# Mutating a nanobody against FliS

The target is the flagellar protein FliS from a Planctomycetaceae bacterium.

Target sequence: MSGLSAYQQVSTRQLTRIDLLVALYDTTLRSLKRGATLLIQSADEEFQQERLKATRLLLGLLSGIDPEYDEIAKNTYRLVIFALDQISEHSPRHWESAHEVISQLREGFHAIRAEANRLQATGEIPDIQAESNISLSVG

Starting nanobody, numbered sequentially along the chain: QVQLQESGGGLVQPGGSLRLSCAASGTGSLSELVGWYRQAPGKERELVASILRNGKTGYAESVEGRFTISRDNVKNTLYLQMNSLKPEDTAMYYCRDFLTNSWGQGTQVTVSS

Structure prediction before any mutation:
Amino acid sequence: MSGLSAYQQVSTRQLTRIDLLVALYDTTLRSLKRGATLLIQSADEEFQQERLKATRLLLGLLSGIDPEYDEIAKNTYRLVIFALDQISEHSPRHWESAHEVISQLREGFHAIRAEANRLQATGEIPDIQAESNISLSVG
Amino acid sequence: QVQLQESGGGLVQPGGSLRLSCAASGTGSLSELVGWYRQAPGKERELVASILRNGKTGYAESVEGRFTISRDNVKNTLYLQMNSLKPEDTAMYYCRDFLTNSWGQGTQVTVSS
């Protein structure tokens, strides 16, 4: 029951945005891994479908980033573009590279989510600052 | 299906300017993300600039401040304004639609005295 109590202390609005972004990263990572697998299996028709799906997922991530906000946002934007460039190749290695980059971005966002939840549960920092920091990565 | 065709390349002196265009035709239109790549002799192809439908842009460090990407969603055309050109900018320039993975045939830019 302690996990439920901590969940209820976090703003529904802030939780919803963070949870949706994490879900988008996780779906993207699954798609990138599936694409690499399909290339290894030489399943060309399914691979082209997965490439289109992965491309749209990466575009979703990209559209949430404002590259002019600061250097971290600019670099995040560039890394998502790098992933888009990598999956244009018919190569498991390139798809694995895209997966690694997006995984690193996701881990950074997880750290931001955990810190925002901790600060909100203690009442130390207003949601406005936490949402602004998350907005830098999301847009 | 979108078909892409570049134009505006040519020979220009160092410090000069060129404006590249990429027209989209056929039954499709430019998608959410489009951009310019270049490939110099003996080098790998590199992304130069990208632009989302909503106007967000990204630039390679080597061209930031000198090149400006823009798009006209009504005319279905992508542009690259290249100022303060250097010999290192000499390359074949390609436009790309990231969603359809469509590429143009390229336009040559040569920066030389």

All structures and outcomes here come from computational predictions, not from measurements of binding.

## Trial 1: G58D/Y59F/N101D

Problem: What happens when the binder takes G58D/Y59F in CDR2 and N101D in CDR3?

Solution: Predicted affinity is higher, and this becomes the working design. Where G58 only grazed target Y77, D58 rests against target Y77 and R78 and forms a salt bridge with the arginine. Position 59 loses its backbone hydrogen bond to R78, binder R96 loses its salt bridge to target D85, and position 101 stays peripheral. The new contacts at 58 plausibly outweigh the losses, though no mutation is tested alone.

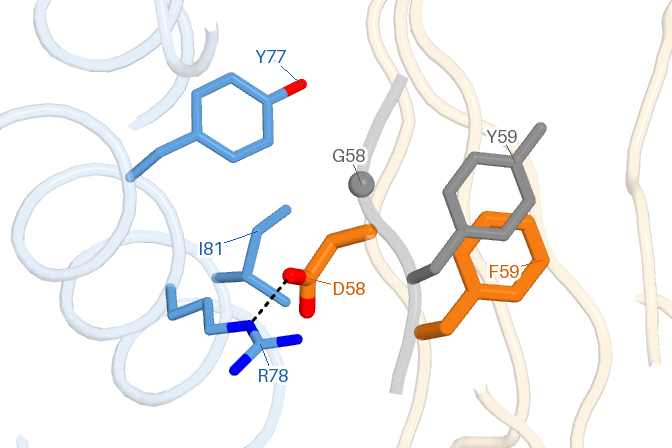
G58D/Y59F beside target Y77, R78 and I81, with old side chains in gray, new ones in orange and target residues in blue. Here and below, any dashes link polar atoms that lie close in one sampled model; the discussion ignores those that don't recur across predictions.

## Trial 2: S50F/F98S/L99D

Problem: How does the binder respond to S50F in CDR2 with F98S/L99D in CDR3?

Solution: The combination is predicted to be strongly deleterious and is dropped. In the working design, F98 lies against target L84, and L99 against target L52 and R56. The variant cannot be placed reliably on FliS. Making both hydrophobic residues polar probably removes useful packing, although a bulky F50 near target I81 could also contribute.

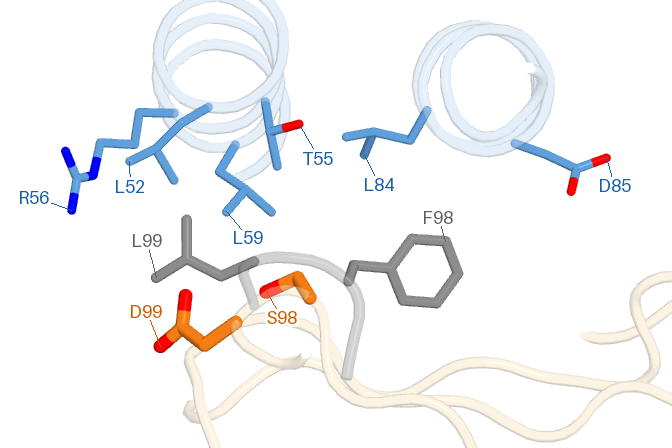
F98S/L99D laid onto the earlier design's pose, near target L52, R56, L59 and L84.

## Trial 3: L52F/D58F/L99V

Problem: What comes of two CDR2 phenylalanines, L52F/D58F, alongside L99V in CDR3?

Solution: Predicted affinity is much lower, so the working design stays. No dependable binding arrangement emerges. Binder L52 had fitted against target L62 and Y77, where a ring may be awkward. Phenylalanine at 58 cannot keep the salt bridge to target R78, and valine at 99 has less reach than leucine. Any of these could matter.

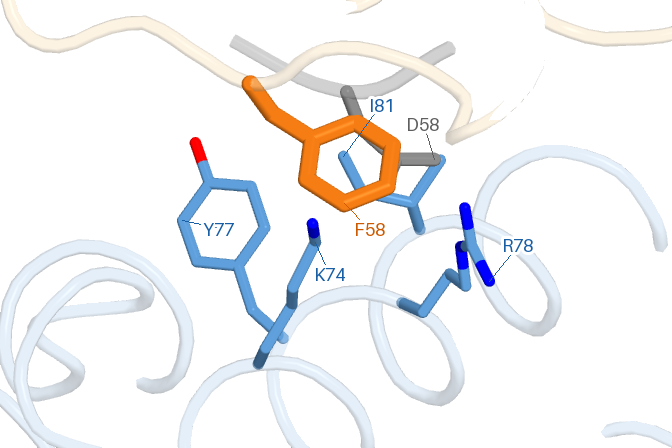
D58F with target K74, Y77, R78 and I81.

## Trial 4: S31T

Problem: Does adding a methyl group in CDR1, through S31T, make a difference?

Solution: The mutation is predicted to be beneficial and joins the working design. Neither serine nor threonine makes a lasting contact with FliS here, so the contacts do not explain the gain.

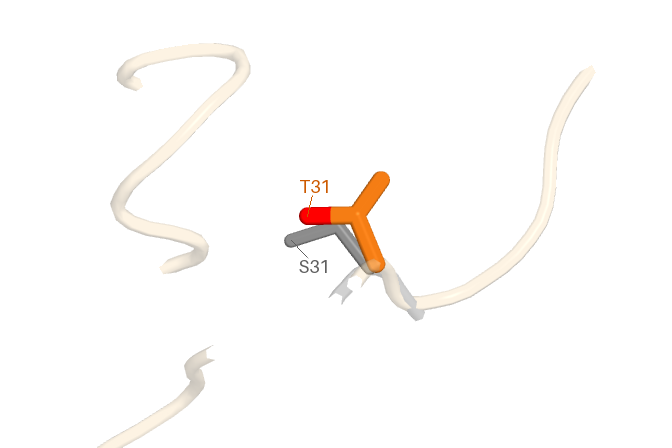
S31T, with no target residue close enough to be drawn.

## Trial 5: L99R/D101N

Problem: What if L99R/D101N makes CDR3 more positive?

Solution: Predicted affinity is far lower, and the pair is set aside. L99 had nestled against target L52, R56 and L59, with a backbone hydrogen bond to target R51. R99 keeps only the L59 contact. Position 101 remains marginal, and binder R96 regains its salt bridge to target D85 without rescuing the design. Arginine probably suits this patch of leucines and positive charges poorly.

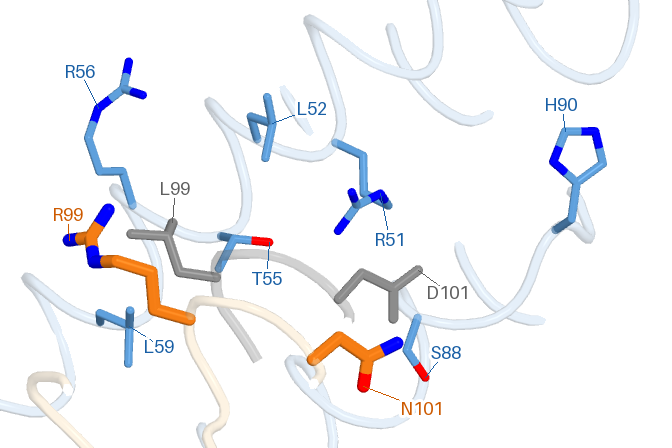
L99R/D101N among target R51, L52, R56, L59, S88 and H90.

## Trial 6: K56R/D58F/D101G

Problem: How does K56R/D58F in CDR2 fare with D101G in CDR3?

Solution: This set is predicted to be strongly deleterious, leaving the working design unchanged. Binder position 56 trades contacts with target P67 and Y77 for contact with D66 and a hydrogen bond to the S63 backbone. F58 still lies against target Y77 and R78, but R78 loses its salt bridges to both binder D58 and E64. That loss may contribute, though it cannot be separated from the changes at 56 and 101.

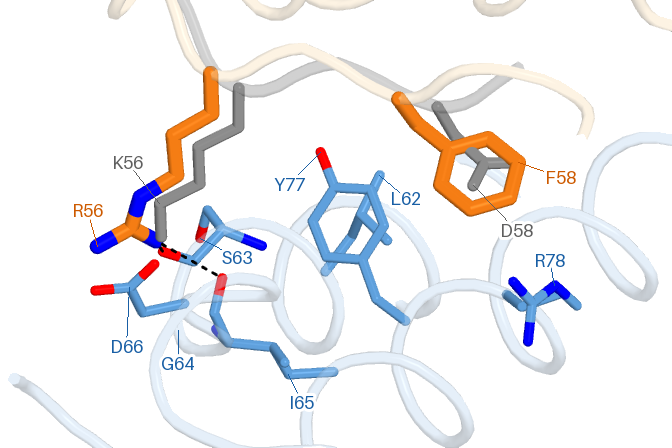
K56R/D58F near target S63, I65, D66, Y77 and R78.

## Trial 7: T57H/R96Q

Problem: What is the effect of T57H in CDR2 together with R96Q in CDR3?

Solution: The variant has much lower predicted affinity and is not kept. Position 57 only brushes target Y77 either way. Glutamine at 96 removes a positive charge near target R51, which might seem helpful, but it also loses most of the contact with target S88, and the binder shifts. A long, basic side chain here may help seat the nanobody.

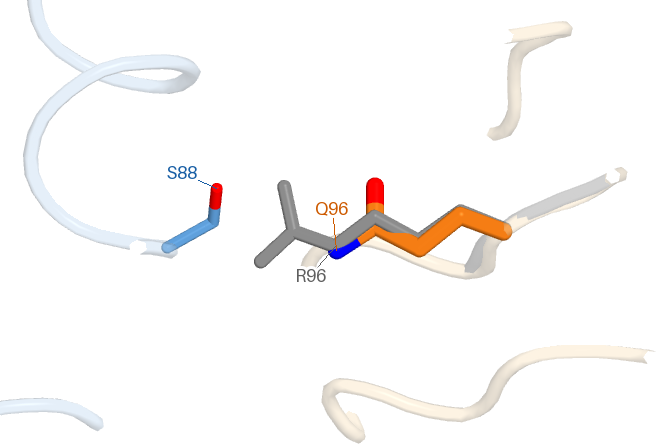
R96Q beside target S88, with the old binder laid onto the new pose.

## Trial 8: D58K

Problem: What does the charge reversal D58K do in CDR2?

Solution: It is predicted to be strongly deleterious, and D58 stays. The aspartate had paired with target R78 and leaned on target Y77, whereas the lysine variant has no reliable placement. Repulsion from R78 is a likely reason, and here the effect belongs to a single mutation.

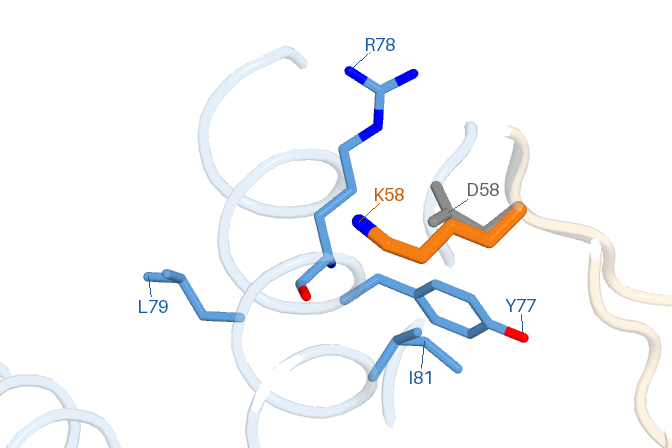
D58K laid onto the earlier design's pose, with target Y77, R78, L79 and I81.

## Trial 9: F59W/R96L

Problem: Where do F59W in CDR2 and R96L in CDR3 take the design?

Solution: Predicted affinity is far lower, so neither is carried forward. The nanobody is modelled in a different arrangement, with W59 meeting target R13 and Q14, and L96 meeting target A6 instead of S88. These contacts near the target's N-terminus probably reflect a disrupted original fit, which either mutation could cause.

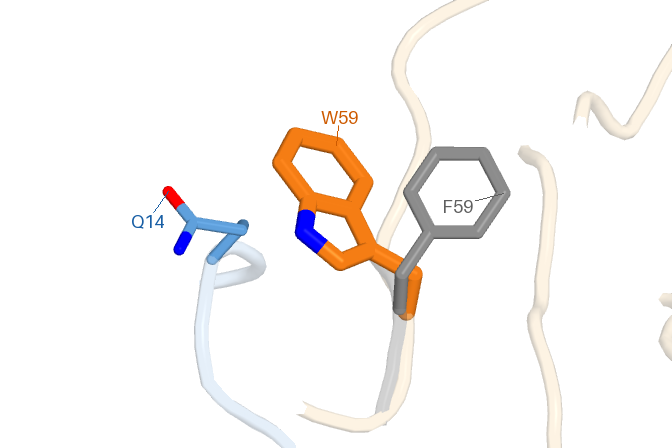
F59W next to target Q14, with the old binder laid onto the new pose.

## Trial 10: L52F/D58N/F59Y

Problem: How does reworking CDR2 with L52F/D58N/F59Y play out?

Solution: The trio is predicted to be strongly deleterious and is discarded. Binder F52 keeps target L62 but exchanges Y77 for S63. N58 retains target Y77 while losing R78, and Y59 makes no persistent contact. Binder L33 also comes away from target L62 and I81. Giving up both packing and charge pairing at R78 may be part of the cost.

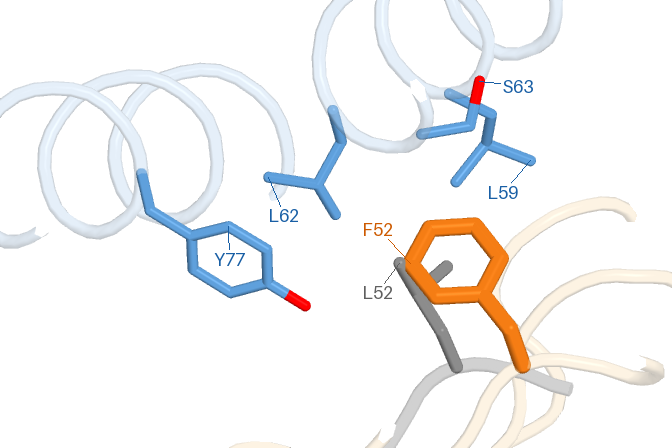
Binder L52F with target L59, L62, S63 and Y77.

## Trial 11: D58Y/R96K

Problem: What follows from D58Y in CDR2 paired with R96K in CDR3?

Solution: Predicted affinity is higher, and both mutations enter the working design. Y58 gives up the salt bridge but lies against target R78 and I81. K96 holds the contact with target S88, without the close approach of like charges that R96 made with target R51. Binder D101 now settles against R51 and hydrogen-bonds to target H90, although binder L33 and E64 lose contacts.

Position 58 therefore need not be acidic. A tyrosine ring can cover both an arginine and a hydrophobic neighbor, while lysine at 96 may ease repulsion. Either mutation, or both, could supply the gain.

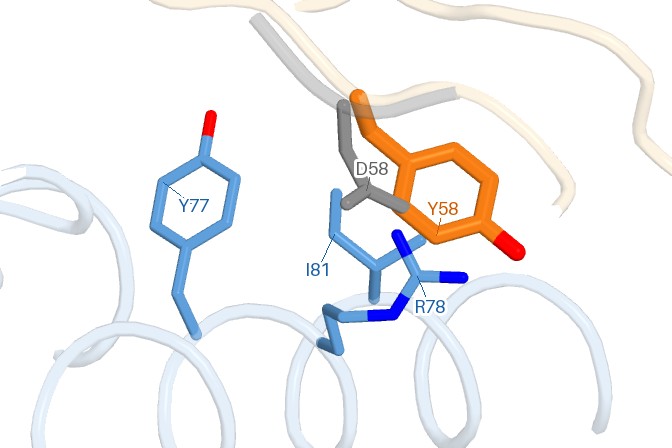
D58Y beside target Y77, R78 and I81.

## Trial 12: K96R/L99I/D101Q

Problem: How does CDR3 respond to K96R/L99I/D101Q?

Solution: Predicted affinity is much lower, and the working design stands. The variant finds no trustworthy position on FliS. Arginine may restore the repulsion with target R51, isoleucine may fit target L52 and T55 less well than leucine, and glutamine removes the negative charge near target R51 and H90. Their separate effects are unknown.

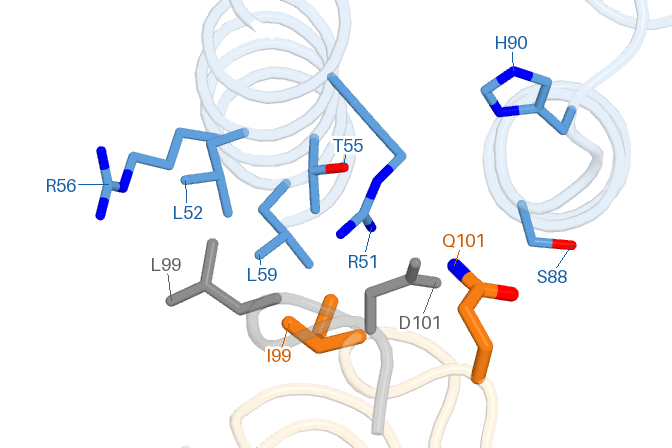
L99I/D101Q near target R51, L52, T55 and H90.

## Trial 13: E32M/K56D/T57L

Problem: What about E32M in CDR1 combined with K56D/T57L in CDR2?

Solution: Together they are predicted to be strongly deleterious, and none is retained. E32 had rested on target L59 and K56 on target P67 and Y77, while T57 only skimmed Y77. The new complex is too uncertain to interpret. One possibility is that a short aspartate cannot replace lysine's packing and is repelled by target D66 and E68.

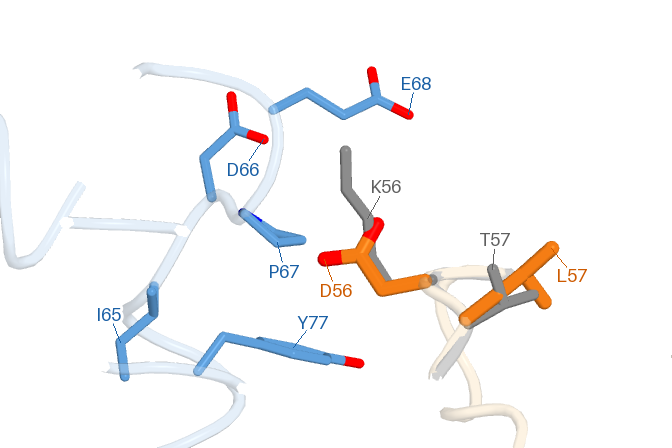
K56D/T57L laid onto the earlier design's pose, near target D66, P67, E68 and Y77.

## Trial 14: D101V

Problem: What changes when D101V puts a hydrophobic side chain in CDR3?

Solution: Predicted affinity is lower, so D101 remains. Valine still contacts target R51, but the hydrogen bond to target H90 disappears. Gains elsewhere, including binder L33 against target I81, do not compensate. This suggests that aspartate's polar, negatively charged end is useful in this setting.

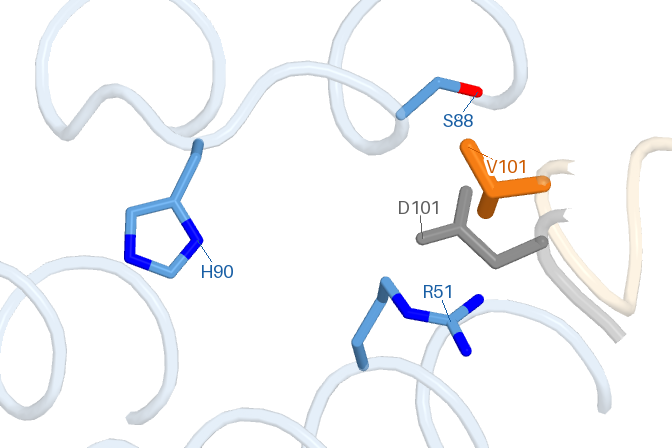
D101V with target R51, S88 and H90.

## Trial 15: S50H/L52I

Problem: How does the CDR2 pair S50H/L52I compare with the working design?

Solution: It is predicted to be strongly deleterious and is left out. H50 makes fuller contact with target I81 than serine did, while binder position 52 moves from target L62 to L59. Binder Y58 loses its packing with target R78, and F98 with target L84. The altered shapes may win local contact at the expense of the wider fit.

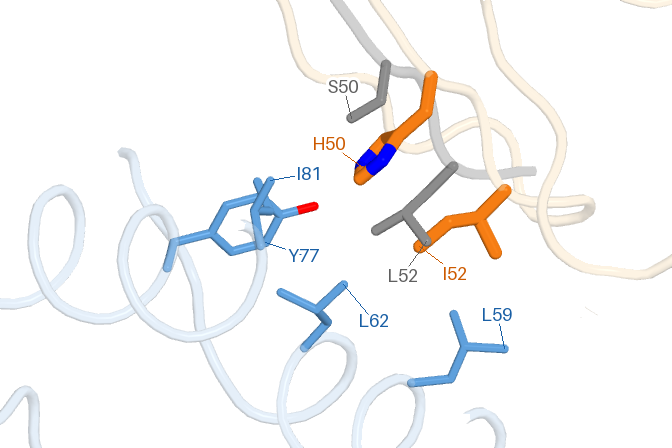
Binder S50H/L52I among target L59, L62, Y77 and I81.

## Trial 16: L99W

Problem: What does a larger hydrophobic residue, L99W, do in CDR3?

Solution: Predicted affinity is far lower, and leucine stays. L99 had fitted against target L52 and T55, with its backbone hydrogen-bonded to target R51. The variant docks differently, placing W99 by target P67, E68, K74 and Y77. Tryptophan is probably too bulky for the original site.

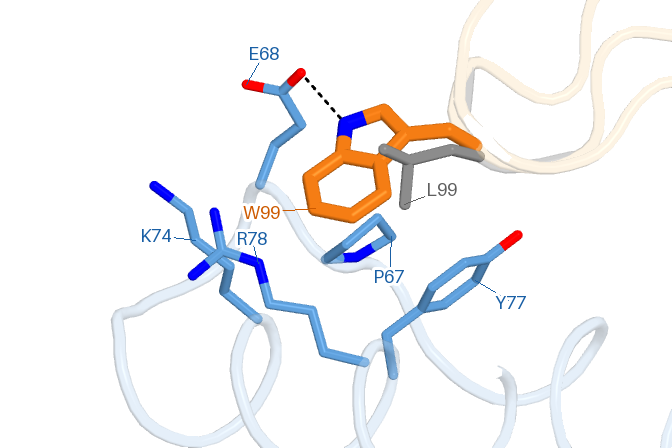
L99W near target P67, E68, K74 and Y77, with the old binder laid onto the new pose.

## The final design

The best design comes from trial 11. It carries S31T/G58Y/Y59F/R96K/N101D relative to the starting nanobody, and its predicted affinity is much higher.

Final sequence: QVQLQESGGGLVQPGGSLRLSCAASGTGSLTELVGWYRQAPGKERELVASILRNGKTYFAESVEGRFTISRDNVKNTLYLQMNSLKPEDTAMYYCKDFLTDSWGQGTQVTVSS

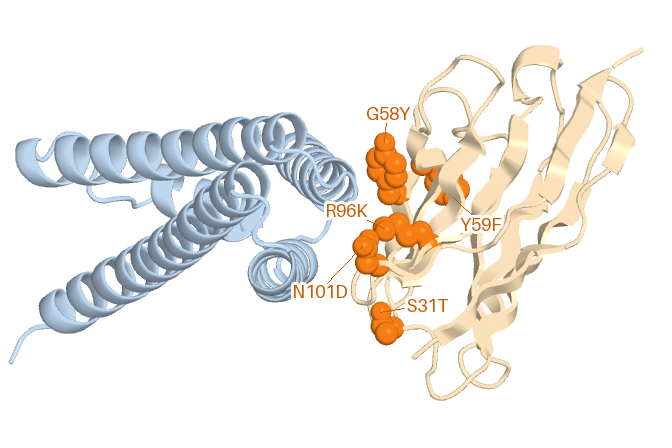
The final complex, with FliS in pale blue, the binder in pale orange and side chains that differ from the start as orange spheres.

## What FliS wants from a binder

The predictions favor a closely fitted hydrophobic center against the target's helices: binder L33 on target L59, binder L52 on target L62, binder F98 on target L84, and binder L99 on target L52 and T55. Every variant replacing L99 has much lower predicted affinity, although only tryptophan is tested alone.

Around that center, they favor a partner for target R78 at binder position 58, either aspartate or, alongside K96, tyrosine. The best design also places K56 against target P67 and Y77, K96 against target S88, and D101 beside target R51 and H90. Its framework adds contacts never tested by mutation: Y37 and L47 with target D85, and R45 with target E89. T31 is favored for reasons the contacts do not reveal.

The predictions argue against lysine at binder position 58, tryptophan at 99 and valine at 101. More tentatively, since the evidence comes from combined mutations, they favor keeping leucine at 52, lysine at 56 and a basic residue at 96, and avoiding polar or charged side chains at 98 and 99.